# Reading a Nanobody Interface, One Mutation at a Time

The target is a transcription activator effector binding protein from Sphingobacteriaceae, and the sequence used here may be a single domain of it. The binder is a nanobody, numbered sequentially from its first residue rather than by an antibody scheme.

Target sequence: MKNQIIHSFPVIGITVRTSNADGSAAKDIPELWDRFWSANIAAQIPGVISNDVYSIYTAYDGDYTQPYTTLIGYRVENLDHIPEGLSGLLIEGGSYQQRSVKGNLLKGVVFDAWVDIWNSDIPRAYTSDFEVYGEKAQNPEDAVVDIYLSVKL

Starting nanobody: QVQLQESGGGLVQPGGSLRLSCAASGSIDNIIYVGWYRQDPGKGRELVALITSSGLTDYAGSVKGRFTISRDNAKNTVYLEMSSLKPEDTAVYYCNANQARSPFPYEDFWGQGTQVTVSS

Co-folded model of the target and the binder:
Amino acid sequence: MKNQIIHSFPVIGITVRTSNADGSAAKDIPELWDRFWSANIAAQIPGVISNDVYSIYTAYDGDYTQPYTTLIGYRVENLDHIPEGLSGLLIEGGSYQQRSVKGNLLKGVVFDAWVDIWNSDIPRAYTSDFEVYGEKAQNPEDAVVDIYLSVKL
Amino acid sequence: QVQLQESGGGLVQPGGSLRLSCAASGSIDNIIYVGWYRQDPGKGRELVALITSSGLTDYAGSVKGRFTISRDNAKNTVYLEMSSLKPEDTAVYYCNANQARSPFPYEDFWGQGTQVTVSS
Repeated sequence: MKNQIIHSFPVIGITVRTSNADGSAAKDIPELWDRFWSANIAAQIPGVISNDVYSIYTAYDGDYTQPYTTLIGYRVENLDHIPEGLSGLLIEGGSYQQRSVKGNLLKGVVFDAWVDIWNSDIPRAYTSDFEVYGEKAQNPEDAVVDIYLSVKL
Repeated sequence: QVQLQESGGGLVQPGGSLRLSCAASGSIDNIIYVGWYRQDPGKGRELVALITSSGLTDYAGSVKGRFTISRDNAKNTVYLEMSSLKPEDTAVYYCNANQARSPFPYEDFWGQGTQVTVSS
């Protein structure tokens, strides 16, 4: 397992406040993804600097068993102009553990990775964590998704 | 559509055991996880345990060591073995399944619930 330093960066997207513990996430997160695509959120975000889609978990009230905010969006040049109805977020710089998840997205390989993380002894900082859906994630049956976990030193 | 049918609830004394079943039917391809949740009247709903299609599990701290979730893929059924039951385990228990129909939005499905009552 290898930690790396990531410098802060801005993202713009849509958000929902949710929780794993009460089952809300099982509905809220899929509905956020559905809204992301059906409302063509990508076309509304100014200053996008890459085609990578970010799924971000942030503003934790504690650990993964407590409420948190999910944002789905894009990395942008800056947060100067946030369209009405969208949210901006500056991802905190710091130490992150990166892992790549490879497989069929329809078989739940990303969710499997999260369950493994929850049962691990990784020293999570719970600032922001994120999944990156880039060029290698374009074929859902054989995708590579990078997960970044904020960690303590 | 995914349909979930819970069974196995009932009245039990403290220290007792129950086995809940959640049978899935319908269009059940690509169910990526099944979870058990519970809810008391006037309380928030609580995740109890979940199991993924690959067999990974996660448990609420309040039930670790007492409850075990498992799956029989041949029967498309997920079980919750509950032991050392306490009055605070009294709740309606709901089965929840999450199905991948596309790469990003998943759909969730809920059973109708089964009552577990732990009372002397």

Three parts of the nanobody meet the target. CDR2 lies along a target helix: L50 and T52 rest against F111 and V115, L56 touches D112 and V115, and both T52 and S54 hydrogen-bond to D112. CDR1 sits beside it, with N30 hydrogen-bonded to K107, I32 against K107 and G108, and Y33 against F111. CDR3 reaches a greasier area, where F104 nestles among W33, W37 and Y133 of the target, P103 meets L105 and P140, and A100 meets L106. Framework residues Y37, R45 and L47 cover the target loop around A21 to G23.

Every structure here is a computed model, and whether each mutation helps or hurts binding is likewise a computational prediction that no experiment has checked.

Each step below mutates the template, meaning the best design so far.

## Step 1: L56K/D58N

Both mutations fall in CDR2. Together they give a higher predicted affinity, so the double mutant becomes the template. L56 rests against D112 and V115 of the target; K56 keeps those contacts and adds a salt bridge with D116. At position 58, the aspartate's hydrogen bond to Y64 gives way to one from asparagine to N119. A positive side chain probably suits this acidic stretch of helix better than leucine does, but the pair is tested together, so neither mutation can claim the gain.

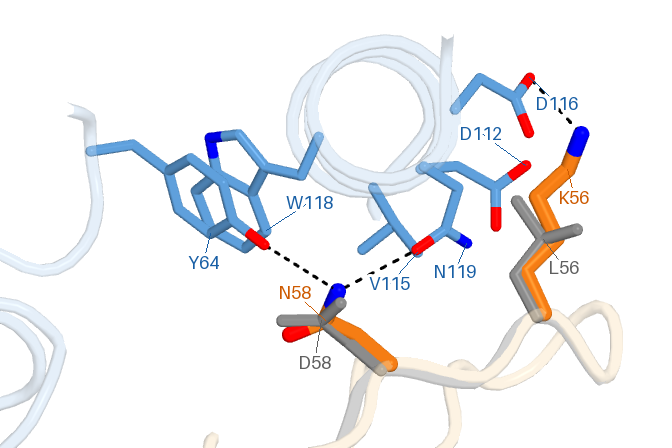
Close-up of L56K/D58N, with the old side chains in gray, the new ones in orange and target residues, including D112, D116 and N119, in blue. These views use one predicted model apiece and draw its polar contacts as dashes; only those that persist from model to model count as bonds in the text.

## Step 2: N30I/S102I/F104I

One mutation is in CDR1 and two are in CDR3. Predicted affinity is much lower, and the template stays. N30 loses its hydrogen bond to K107, and I30 finds no lasting partner. F104 gives up W33, W37 and Y133 for L106 alone, while I102 moves in against W33 and Y133. Swapping an aromatic ring for isoleucine in an aromatic pocket is a plausible part of the cost, though three simultaneous changes cannot be separated.

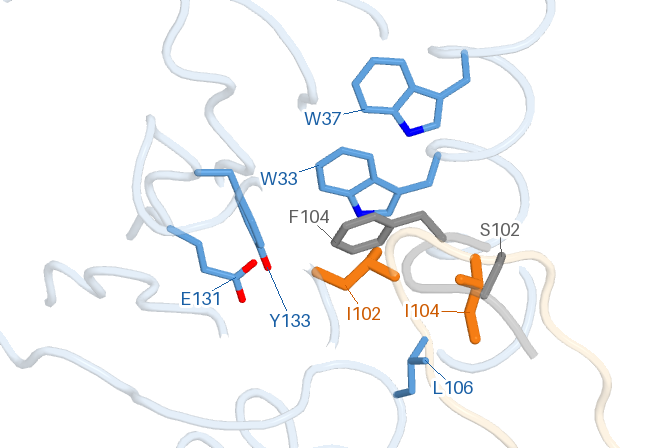
Close-up of F104I and S102I near target residues W33, W37, L106 and Y133.

## Step 3: Y33L/A100V/D108M

This triple mutant spans CDR1 and CDR3. Its predicted affinity is much lower than the template's, which is kept. In the template, Y33 rests against F111, A100 against L106, and D108 against A26 and K27. The model of the mutant is too uncertain to show where the new side chains go, so the contacts cannot explain the drop or divide it among the three.

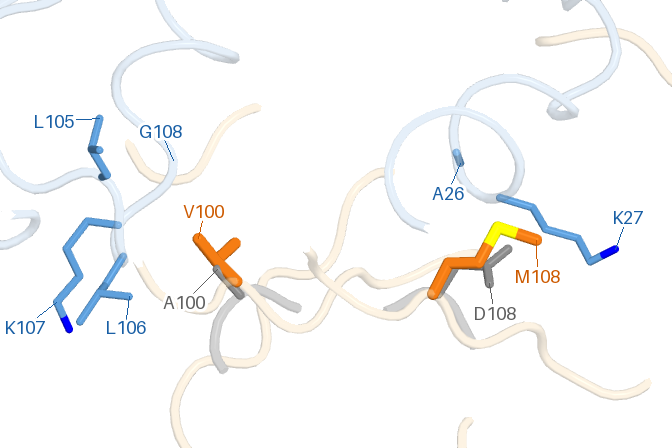
Close-up of D108M and A100V near target residues A26, K27, L105 and L106.

## Step 4: S54K

Here a small polar residue of CDR2 becomes a long, charged one. Predicted affinity is lower; the template is unchanged. S54 hydrogen-bonds to D112, whereas K54 only lies against it, with no salt bridge in the model. The lysine's charge may therefore go poorly paired. Farther away, N98 loses its hydrogen bond to the backbone of A26, and D108 loses touch with the same residue.

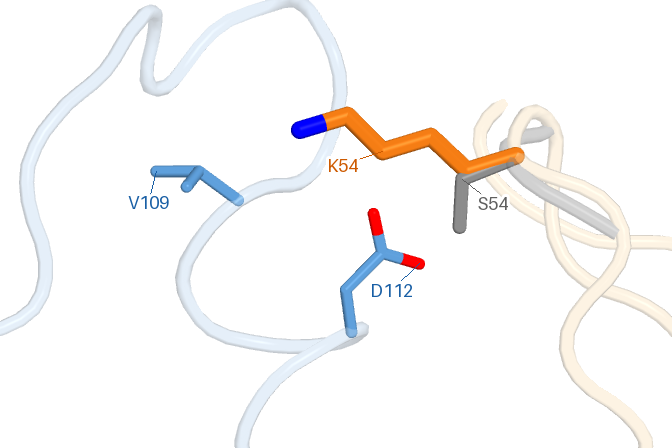
Close-up of S54K near target residues V109 and D112.

## Step 5: N30V

This CDR1 mutation stands alone. It leaves predicted affinity lower, and the template holds. The hydrogen bond from N30 to K107 disappears, and V30 makes no lasting contact in its place. Valine is probably too small and too nonpolar to replace what asparagine offers here. Some CDR3 contacts shift as well: P103 gains W33 and W37 but leaves P140, and A100 leaves L106.

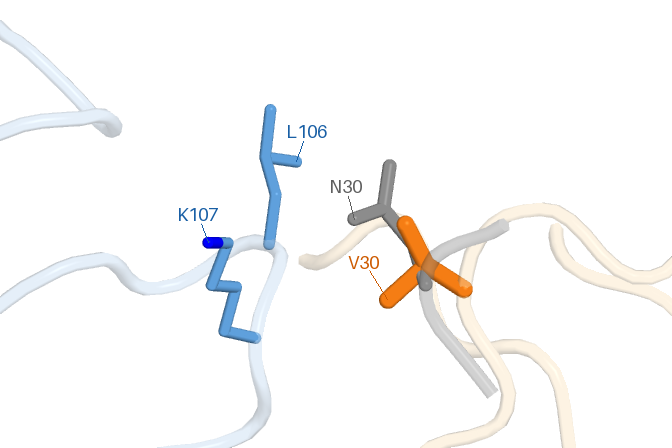
Close-up of N30V near target residues L106 and K107.

## Step 6: T52S

Threonine and serine share a hydroxyl group, but serine lacks the methyl. In CDR2 this exchange leaves predicted affinity about the same, so the template stays. S52 keeps the hydrogen bond to D112 and the contact with F111, and loses only the one with V115. The retained hydroxyl likely accounts for how little changes.

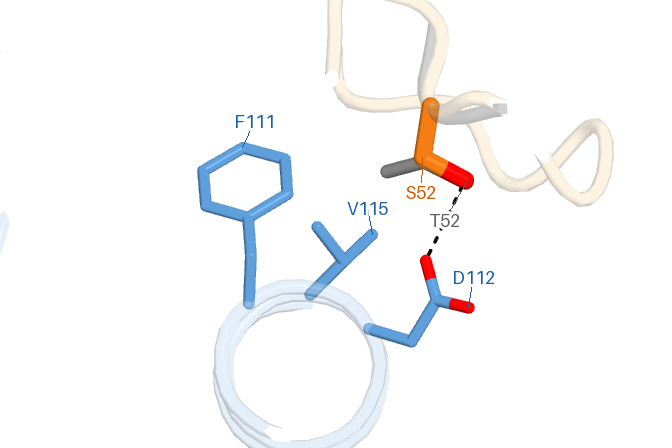
Close-up of T52S near target residues F111, D112 and V115.

## Step 7: P105T

Position 105 is in CDR3, close to an acidic target residue. With threonine there, predicted affinity is higher, and P105T joins the template. P105 has only marginal contact with P30 and D34; T105 rests more firmly against D34. A polar side chain may simply be a better neighbor for an aspartate than proline is. The gain comes despite two losses elsewhere, S53's hydrogen bond to the backbone of K107 and D108's contact with A26.

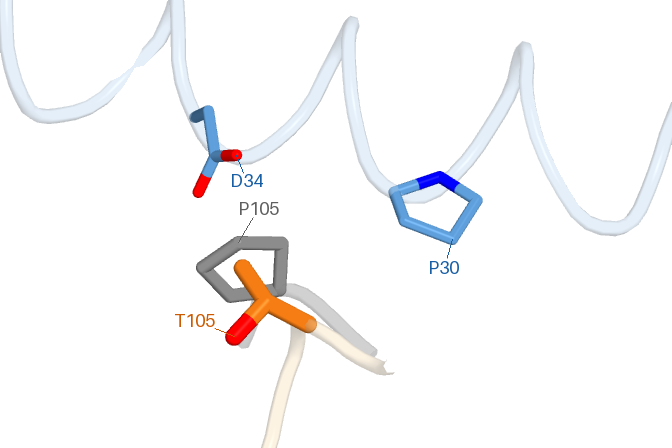
Close-up of P105T near target residues P30 and D34.

## Step 8: T105P/Y106R

The first mutation restores the original proline, and the second puts arginine next to it. Predicted affinity is lower, and the template keeps T105 and Y106. P105 loses D34 and only grazes P30. R106 rests against P30, much as Y106 does, and its charge finds no partner in the model. The loss of T105 fits the previous step, but the arginine could contribute too.

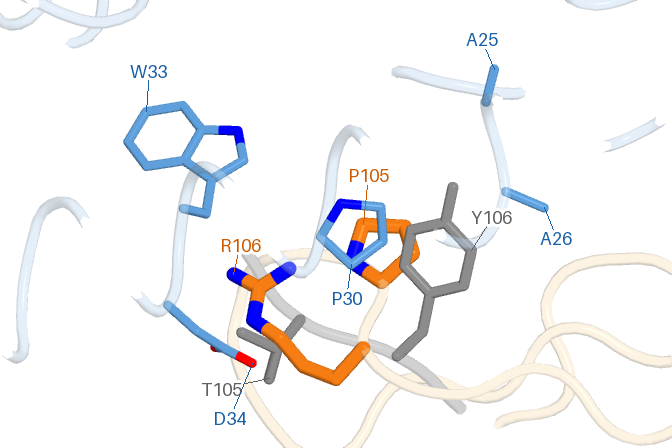
Close-up of Y106R and T105P near target residues P30, W33 and D34.

## Step 9: N98G

This mutation removes a whole side chain at the start of CDR3. Predicted affinity stays about the same, and the template is retained. In the template N98 has only a glancing contact with A26, and G98 has none. With so little to lose, a neutral outcome is unsurprising.

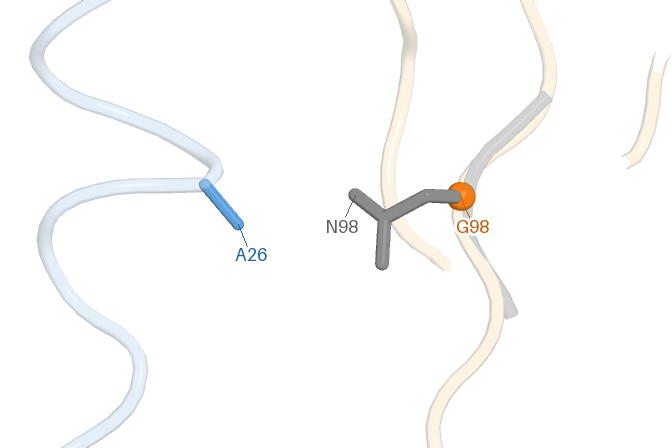
Close-up of N98G near target residue A26.

## Step 10: I32K/F104L

One mutation places a charge in CDR1; the other trades an aromatic ring for a smaller nonpolar side chain in CDR3. Predicted affinity is lower, and the template stays. K32 shifts from K107 and G108 to G108 and F111, while L104 keeps W33 and Y133 but loses W37. Lysine near the target's K107 brings like charges together, a possible cause, though this pair alone cannot say which mutation matters. A new salt bridge between R101 and D34 does not make up the difference.

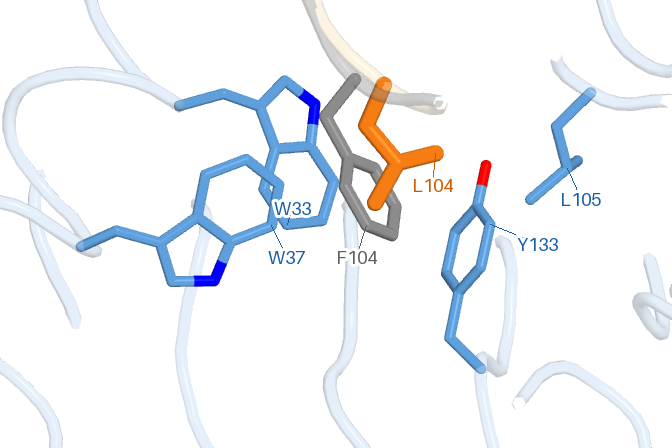
Close-up of F104L near target residues W33, W37, L105 and Y133.

## Step 11: N58L/Y106A/D108T

This set covers one position in CDR2 and two in CDR3. Predicted affinity is higher, and all three mutations enter the template. N58's hydrogen bonds to Y64 and N119 are replaced by contact between L58 and W118. A106 still touches P30 despite its smaller size, and T108 meets A26, where D108 has no lasting contact. Removing an unpaired charge at 108 may help, but the three effects remain entangled.

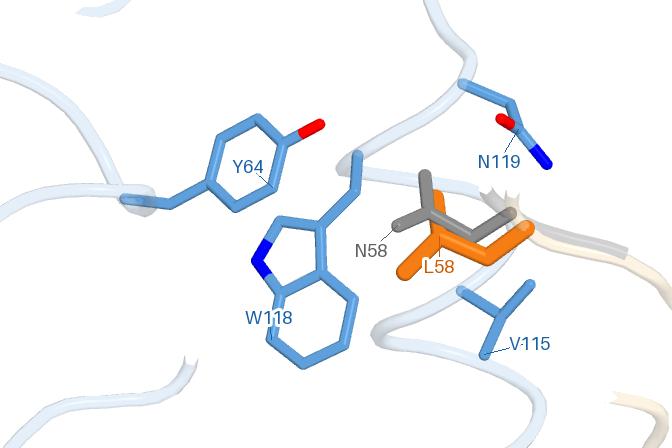
Close-up of N58L near target residues Y64, V115, W118 and N119.

## Step 12: S54M

Position 54 now receives a long, uncharged side chain. Predicted affinity is about the same, and S54 stays in the template. The hydrogen bond to D112 is lost, but M54 lies across K107, V109 and D112. The added nonpolar contact probably offsets the lost polar one.

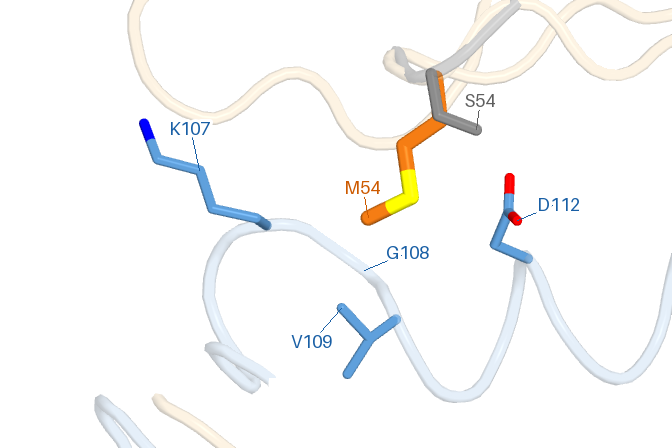
Close-up of S54M near target residues K107, V109 and D112.

## Step 13: L58N

This mutation takes position 58 back to asparagine, leaving the rest of the template alone. Predicted affinity is about the same, and L58 is kept. N58 exchanges contact with W118 for a hydrogen bond to N119, which seems an even trade. The result also suggests that the gain in step 11 owes little to N58L by itself.

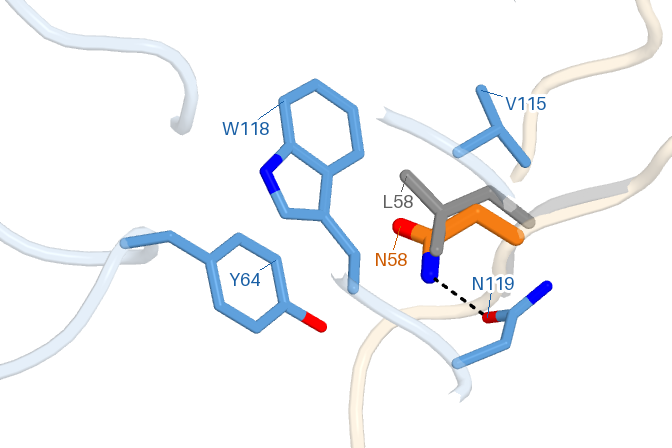
Close-up of L58N near target residues Y64, V115, W118 and N119.

## Step 14: N30Y/K56R/T108K

All three binding loops change here. Predicted affinity is about the same, and the template remains. Y30 replaces the hydrogen bond to K107 with contact against L106 and K107. R56 forms salt bridges with both D112 and D116, and K108 hydrogen-bonds to the backbone of G23. Against these, S53 loses its hydrogen bond to the backbone of K107, and A106 loses P30. Gains and losses may cancel.

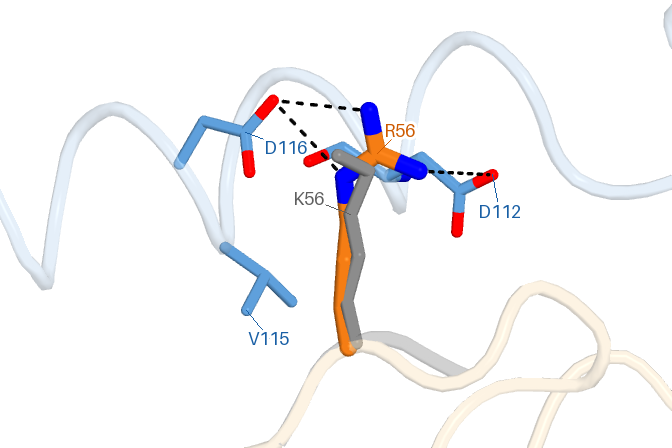
Close-up of K56R near target residues D112, V115 and D116.

## Step 15: N30W/F104L

An aromatic residue arrives in CDR1 as one leaves CDR3. Predicted affinity is about the same, so the template stands. W30 rests against L106 and K107 in place of the hydrogen bond, while L104 keeps W33 and Y133 without W37. The new ring may compensate for the lost one. Since F104L is tolerated here, I32K looks the likelier culprit in step 10, although the backgrounds differ.

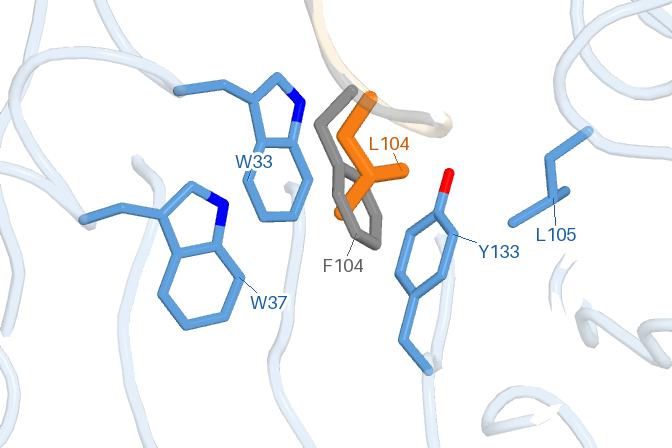
Close-up of F104L near target residues W33, W37, L105 and Y133.

## The best design

The best design is the template from step 11. It carries L56K, D58L, P105T, Y106A and D108T relative to the start, and its predicted affinity is much higher.

Final nanobody: QVQLQESGGGLVQPGGSLRLSCAASGSIDNIIYVGWYRQDPGKGRELVALITSSGKTLYAGSVKGRFTISRDNAKNTVYLEMSSLKPEDTAVYYCNANQARSPFTAETFWGQGTQVTVSS

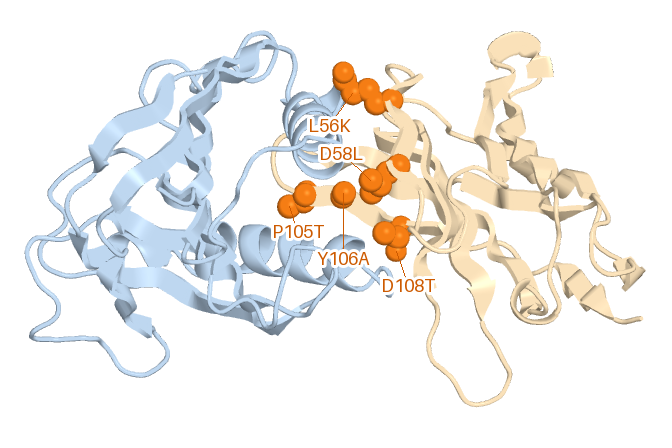
The whole final complex, with the target in pale blue, the binder in pale orange and the side chains that differ from the start as orange spheres.

## What this target wants from a binder

The predictions favor matching each loop to its surroundings. Along the helix bearing D112 and D116, position 56 suits a positive side chain: lysine and arginine both form salt bridges there. Charge must still be placed with care, since lysine at 54 is unfavorable while serine and methionine do about equally well. Position 52 wants a small hydroxyl residue, and 58 accepts either asparagine or leucine.

Near K107, position 30 needs a side chain that can hydrogen-bond, like asparagine, or perhaps a large aromatic one; small valine falls short. Position 32 is best left nonpolar, as lysine there is suspect.

In CDR3, position 104 should fill the pocket of W33, W37 and Y133. Phenylalanine does so most fully, leucine may pass, and isoleucine appears only in a poor triple mutant. Threonine is preferred to proline at 105, beside D34. Alanine at 106 and threonine at 108 come with a gain, but their separate shares are unknown. Y33 and A100 are prudent to keep, though their only test is a combined one.